Mutations in a minibinder against the Calx-beta domain of human adhesion G-protein coupled receptor V1

A phenylalanine on a target strand marks this site on the Calx-beta domain of human adhesion G-protein coupled receptor V1, and the starting design, a helical minibinder of 88 residues, lies across its ring. All structures and outcomes described here are computed, and none has been measured in a laboratory.

Target sequence: TAQVIIDANDGARGVIEWQQSRFEVNETHGSLTLVAQRSREPLGHVSLFVYAQNLEAQVGLDYIFTPMILHFADGERYKNVNIMILDDDIPEGDEKFQLILT

Starting binder sequence: SEPIDFIKSAIDEGDLDKAAEVSAGMLQNMPNDPEDIRKFLDAVFKLAKKKEKRELYDFIKERLKQMNMSEKKLKLIMKVLDEAYANQ

Co-folded model of the target and the binder:
């Protein structure tokens, strides 16, 4: 079964990180949730932009993701980011994309 | 909390490369509709002062070249980017 590989970047500004930054799911997986979290105490507010960057996997064909702002309020530690993996007719081989917090 | 507001904040802080990164990310993930792309780019350029628009255009163009989108989509976006900038 072909796999879709998601590599999320290390985190942003040293204050936000992903709980898990690498996923290998099959093409039939459907909905996938990633969790971004405070690296330290959840003080103050922080806003980051999240977008996907294709490698072999192409947005709209292999997955769906809409770029978004993640806003952490004072005291907020976790935010979810959802991706939909599409089960379409693609060539053999694993396909990869990245999810970027900035 | 909209991406356009995030772009404005980056421009106001003088970080045109960040504004371009966010803009390019939005563009890669938009449908291939030249009218929607143009509307977005017009809105982005309006956020910048006249003296900043060329640098912003250059940064957006560079960021788009680094993204791994289809040749067809890249050509469409580049054409609309040039048209939007030409009207500035």
């Amino acid at each position: 079964t072909a796999q879709v590989i998601i590599d999320a970047n290390d985190g942003a500004r040293g204050v936000i990180e992903w709980q898990q930054s690498r996923f290998e799911v099959n093409e039939t997986h459907g909905s996938l949730t990633l969790v971004a979290q405070r690296s330290r105490e959840p003080l103050g507010h922080v806003s980051l932009f999240v977008y996907a960057q294709n490698l072999e996997a192409q947005v709209g064909l292999d997955y769906i993701f809409t770029p978004m702002i993640l806003h952490f309020a004072d005291g907020e530690r976790y935010k979810n980011v959802n991706i939909m993996i599409l089960d379409d007719d693609i060539p053999e081989g694993d396909e990869k994309f990245q999810l970027i917090l900035t | 909390s909209e991406p356009i507001d995030f772009i404005k904040s980056a421009i106001d802080e003088g970080d045109l490369d960040k504004a371009a990164e966010v803009s390019a990310g939005m563009l890669q993930n938009m449908p291939n509709d030249p009218e929607d792309i143009r509307k977005f780019l017009d809105a982005v350029f309006k956020l910048a002062k006249k003296k900043e628009k060329r640098e912003l255009y250059d940064f957006i163009k560079e960021r788009l070249k680094q993204m791994n989108m289809s040749e067809k989509k890249l050509k469409l976006i580049m054409k609309v980017l040039d048209e939007a900038y030409a009207n500035q």

That phenylalanine, target Phe49, meets Pro3 and Phe6 of the binder's first helix and Val22 and Met26 of its second. Nearby, binder Glu21 hydrogen bonds to target Tyr51 and Thr102, while binder Gln28 and Asn29 bond to the backbone of target Ala52. Each mutant is compared with its parent, the best design at that point.

M26L, in the second helix, leaves predicted binding about the same. Methionine reaches both Phe49 and Pro67 of the target, whereas the shorter leucine touches only Phe49. Other contacts shift in both directions, with binder Pro3 leaving target Phe49 and binder Gln28 meeting target Val59. The starting design remains the parent.

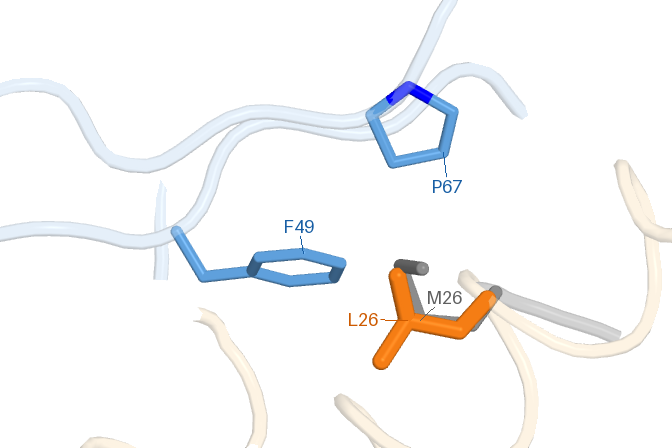
M26L beside target Phe49 and Pro67, with the old side chain in gray, the new one in orange and target residues in blue. Only one of the repeated predictions is pictured each time, with dashes for its possible hydrogen bonds; the text counts only contacts that most of the models share.

F6H, V22I and M26W together make little difference to the modelled interaction. Binder Phe6 rests on target Ser47, Leu48, Phe49 and Ile69, of which histidine keeps only Ser47 and Ile69. Binder Ile22 still touches Phe49, and Trp26 spans target Phe49 and Pro67 as methionine does. The larger hydrophobic side chains may offset the histidine's reduced contact, but their effects cannot be separated, and none is kept.

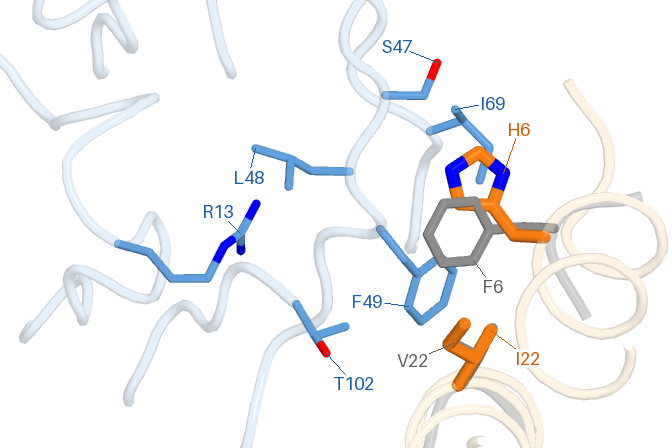
F6H and V22I with target Ser47, Leu48, Phe49 and Ile69.

The mutant carrying E21D, V22I and Y85F is expected to be a weaker binder. Its placement on the target is uncertain, so its contacts are unknown. In the parent, Glu21 both bonds to and lies against target Tyr51 and Thr102, and aspartate may be too short to do likewise. This is plausible because V22I also appears in the preceding neutral mutant and binder Tyr85, in the fifth helix, has no stable target contact, but E21D is not tested alone.

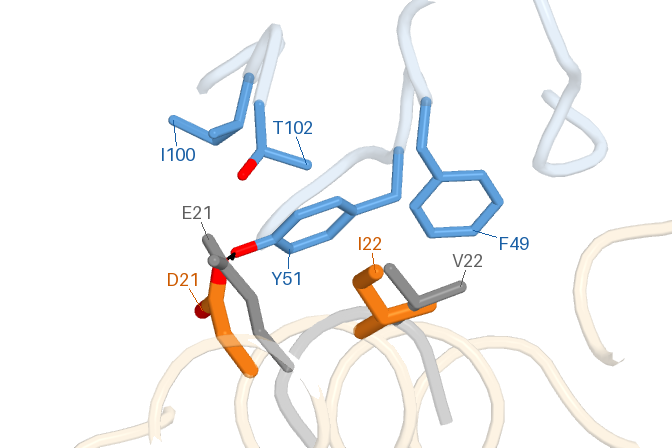
E21D and V22I with target Phe49, Tyr51, Ile100 and Thr102.

Combining P3W, F6W and E21Q is predicted to impair binding, and no reliable bound arrangement emerges. Binder Pro3 and Phe6 both touch target Phe49 in the parent, so two tryptophans might crowd that surface. Glutamine also removes the charge from the side chain that bonds to target Tyr51 and Thr102. Any of the three could be responsible.

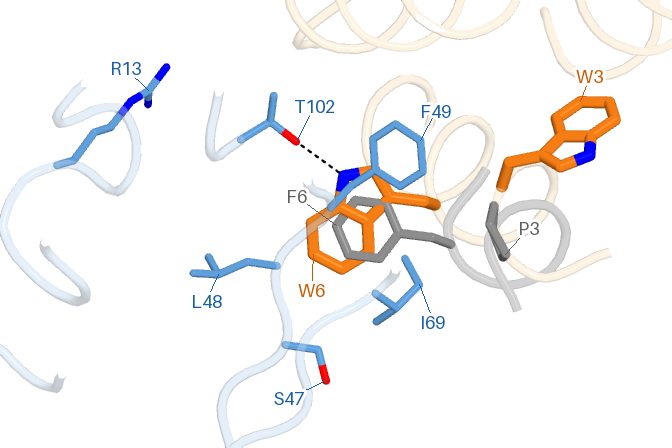
F6W and P3W near target Ser47, Leu48, Phe49 and Ile69.

With F6S, Q28T and N29M, the modelled interaction gets weaker. The new contacts cannot be assigned with confidence. Serine lacks the ring that covers target Phe49 and its neighbours, and the other two mutations remove the amides that bond to the backbone of target Ala52. Lost hydrophobic cover is one possible cause. The parent is still the starting design.

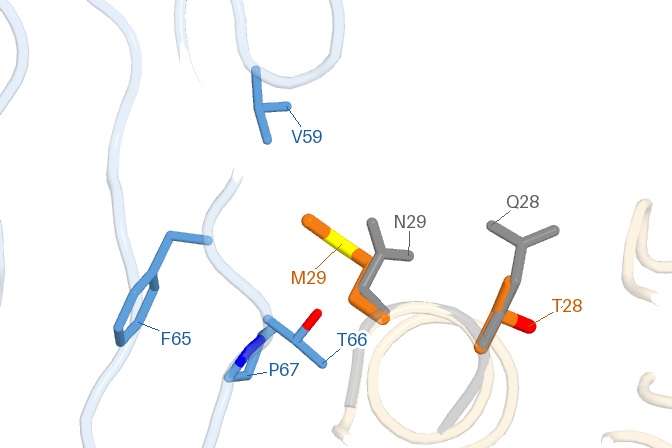
N29M and Q28T near target Val59, Phe65, Thr66 and Pro67, with the old binder laid onto the new pose.

N68Y, in the loop after the fourth helix, brings neither a predicted gain nor a loss. Asparagine touches target Asn54 and bonds to the backbone of Leu55; tyrosine lies against both without that bond. Binder Glu21 also loses target Tyr51, and binder Gln28 trades its bond to target Ala52 for contact with Gln53. New packing may balance the lost hydrogen bonds, and the mutation is set aside.

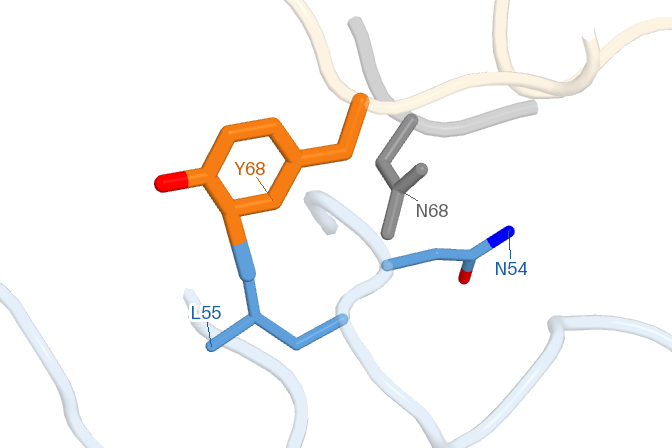
N68Y beside target Asn54 and Leu55.

F6K, K18T and Q28F give a predicted loss, with a complex too uncertain to interpret. In the parent, Lys18 bonds to target Thr102 but sits near the like charge of target Arg13, and Gln28 bonds to target Ala52. Any relief from removing that charge may be outweighed by placing lysine on the largely hydrophobic patch under Phe6, or by losing those bonds.

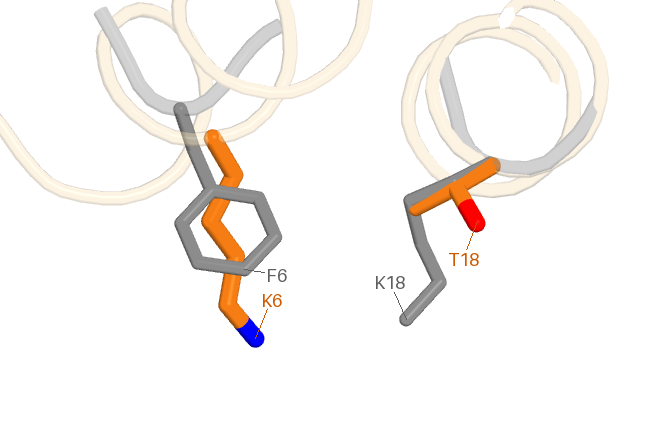
F6K and K18T, with the old binder laid onto the new pose and no target residue close enough to be drawn.

S1M leaves expected binding essentially unchanged and is not retained. The binder's terminal serine only grazes target Ile69, which suggests there is little to lose here, although the mutant cannot be placed reliably enough to tell what methionine does.

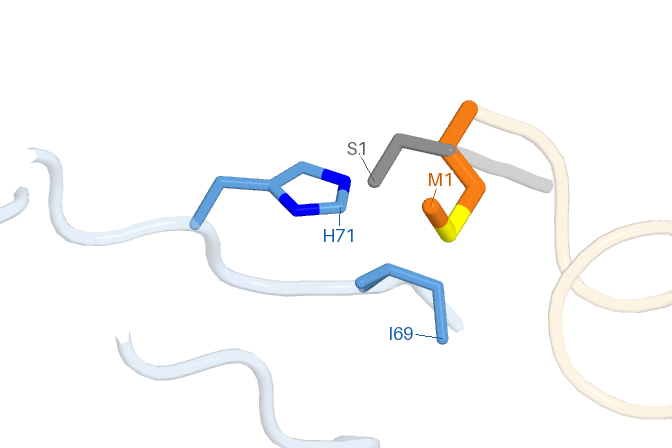
S1M near target Ile69 and His71.

P3Y, M26I and Q28M are predicted to improve binding, and all three pass into the new parent. Where proline touches only target Phe49, Tyr3 lies against Phe49, Pro67 and Ile69 and hydrogen bonds to the Pro67 backbone. Tyrosine suits such a spot, offering a ring for nonpolar surface and a hydroxyl for exposed backbone. Binder Ile26 keeps Phe49 but gives up Pro67, and Met28 exchanges the Ala52 bond for glancing contact with target Ala52, Gln53, Asn54 and Val59. Binder Glu2 also gains contact with target Ile69 and a bond to His71. The clearest new contacts surround the tyrosine, but no mutant isolates its contribution.

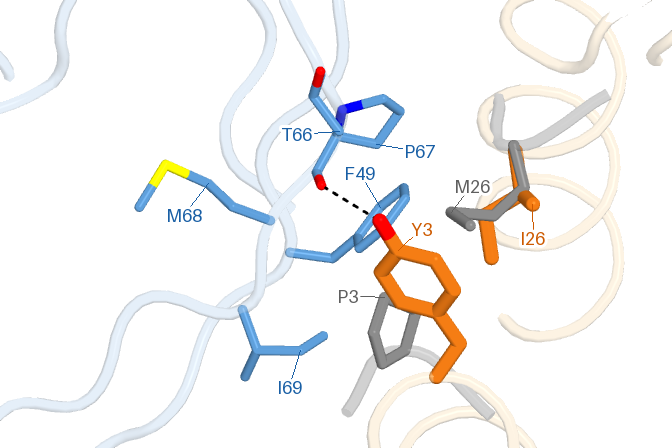
P3Y and M26I with target Phe49, Pro67 and Ile69.

N68G makes the modelled interaction stronger and is carried forward. In this parent, Asn68 touches target Asn54 and bonds to its backbone, whereas glycine bonds to Asn54 through its own backbone. The neighbouring binder Met67 gains a backbone-to-backbone bond with Asn54 and contact with target Gln53, and binder Met28 settles against target Val59. The small size and flexibility of glycine may let the loop fit the target strand in a way that asparagine and, in the earlier background, tyrosine do not.

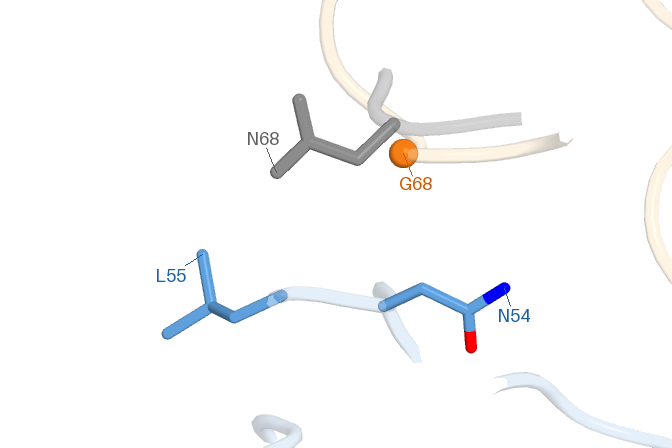
N68G beside target Asn54 and Leu55.

N29V, in the second helix, yields a predicted gain and joins the parent. By this stage binder Asn29 no longer bonds to target Ala52 and simply rests on Pro67. Valine keeps that contact, and binder Glu2 adds packing against target His71. A nonpolar side chain probably suits the proline ring better than an amide with no bonding partner on the target.

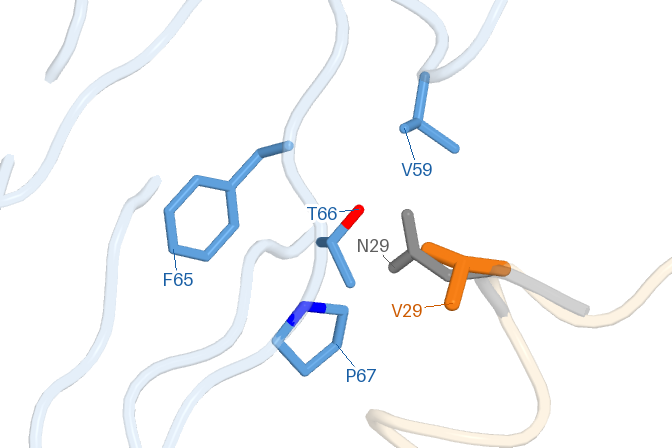
N29V with target Val59, Phe65, Thr66 and Pro67.

The V22A mutant is expected to bind more weakly, so valine stays. Alanine still touches target Phe49, but contacts fall away along the binder's first helix: Glu2 no longer packs against target His71, Tyr3 loses Ile69 and Phe6 loses Ser47. The bulk of valine may help hold that helix in position.

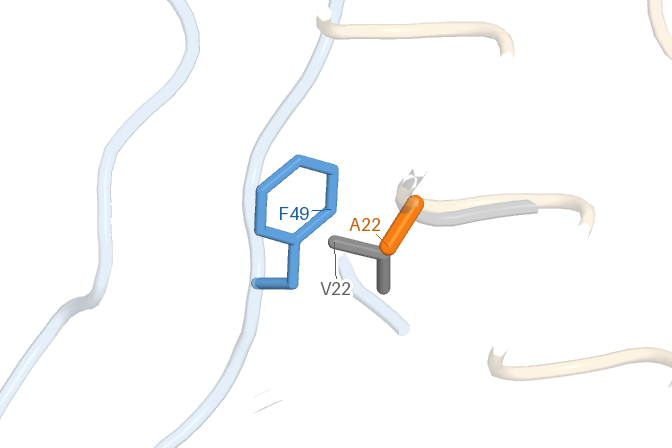
V22A beside target Phe49.

V22A combined with M28Q and I60M produces a large predicted loss. The same first-helix contacts disappear. Binder Met28 lies against target Gln53, Asn54 and Val59; glutamine keeps Val59 and bonds to Asn54 and the Ala52 backbone. Binder position 60, in the fourth helix, has no lasting target contact with either side chain. Since the drop exceeds that of V22A alone, one or both added mutations probably contribute, although the contacts, which include new hydrogen bonds, do not explain why.

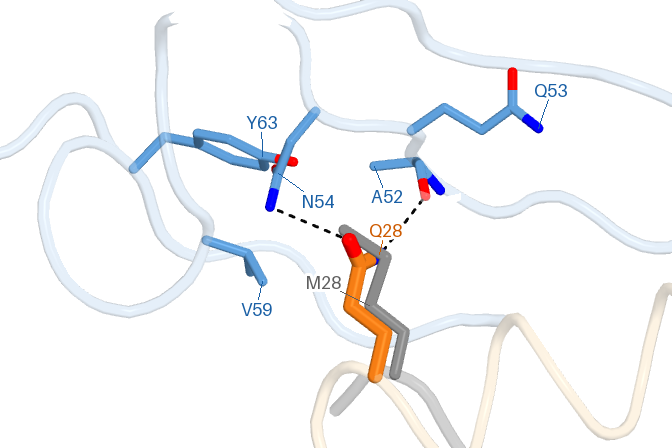
M28Q with target Ala52, Gln53, Asn54 and Val59.

A20G, K51S and Q66R have no appreciable effect on predicted binding, and the parent stands. Binder positions 20 and 51 make no consistent contact with the target before or after. Binder Gln66 bonds through its backbone to target Gln53, which arginine merely brushes, and Glu2 and Tyr3 lose some packing. Those last two losses also occur with V22A, so they may not by themselves account for its effect.

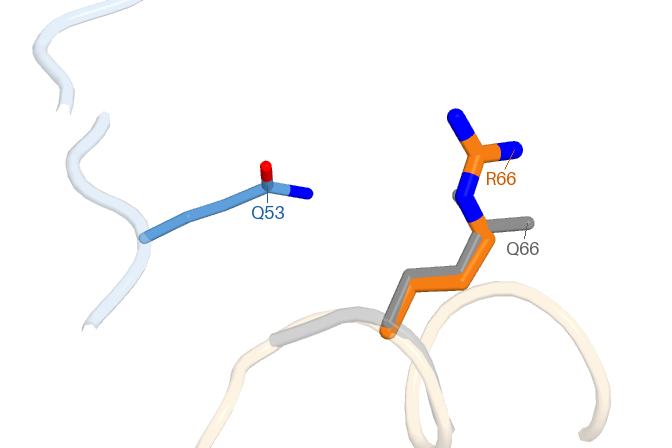
Q66R beside target Gln53.

The best design overall carries P3Y, M26I, Q28M, N29V and N68G. It is expected to be a far stronger binder than the starting design, and its interface is modelled with confidence.

Final binder sequence: SEYIDFIKSAIDEGDLDKAAEVSAGILMVMPNDPEDIRKFLDAVFKLAKKKEKRELYDFIKERLKQMGMSEKKLKLIMKVLDEAYANQ

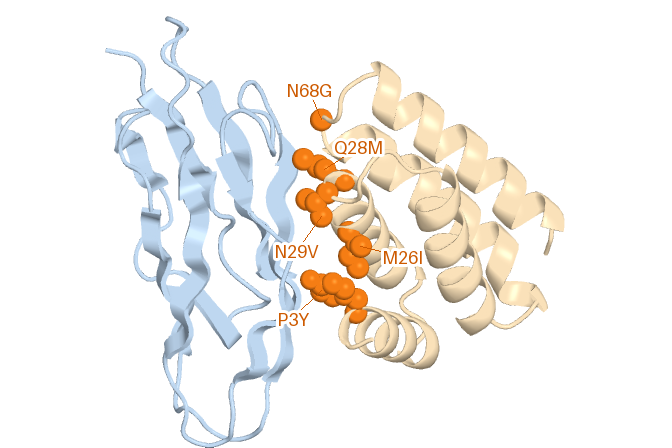
The final complex, with the target in pale blue, the binder in pale orange and side chains that differ from the start as orange spheres.

The predictions favor a binder that covers target Phe49, Pro67 and Ile69 with aromatic side chains at positions 3 and 6 and branched aliphatic ones at 22, 26 and 29. Single mutations support valine over alanine at 22 and over asparagine at 29. Tyr3, Ile26 and Met28 are supported as a set, and position 26 appears to accept several hydrophobic residues. Beside this patch, the favored design keeps Glu21 bonded to target Tyr51 and Thr102, lays Met28 and Met67 against target Gln53, and has glycine at 68, where its backbone meets target Asn54.

The predictions argue against shrinking Val22. With less certainty, because these mutations come only in combinations, they also disfavor serine, lysine or tryptophan at position 6, a shortened or neutral replacement for Glu21, and a return to glutamine at 28.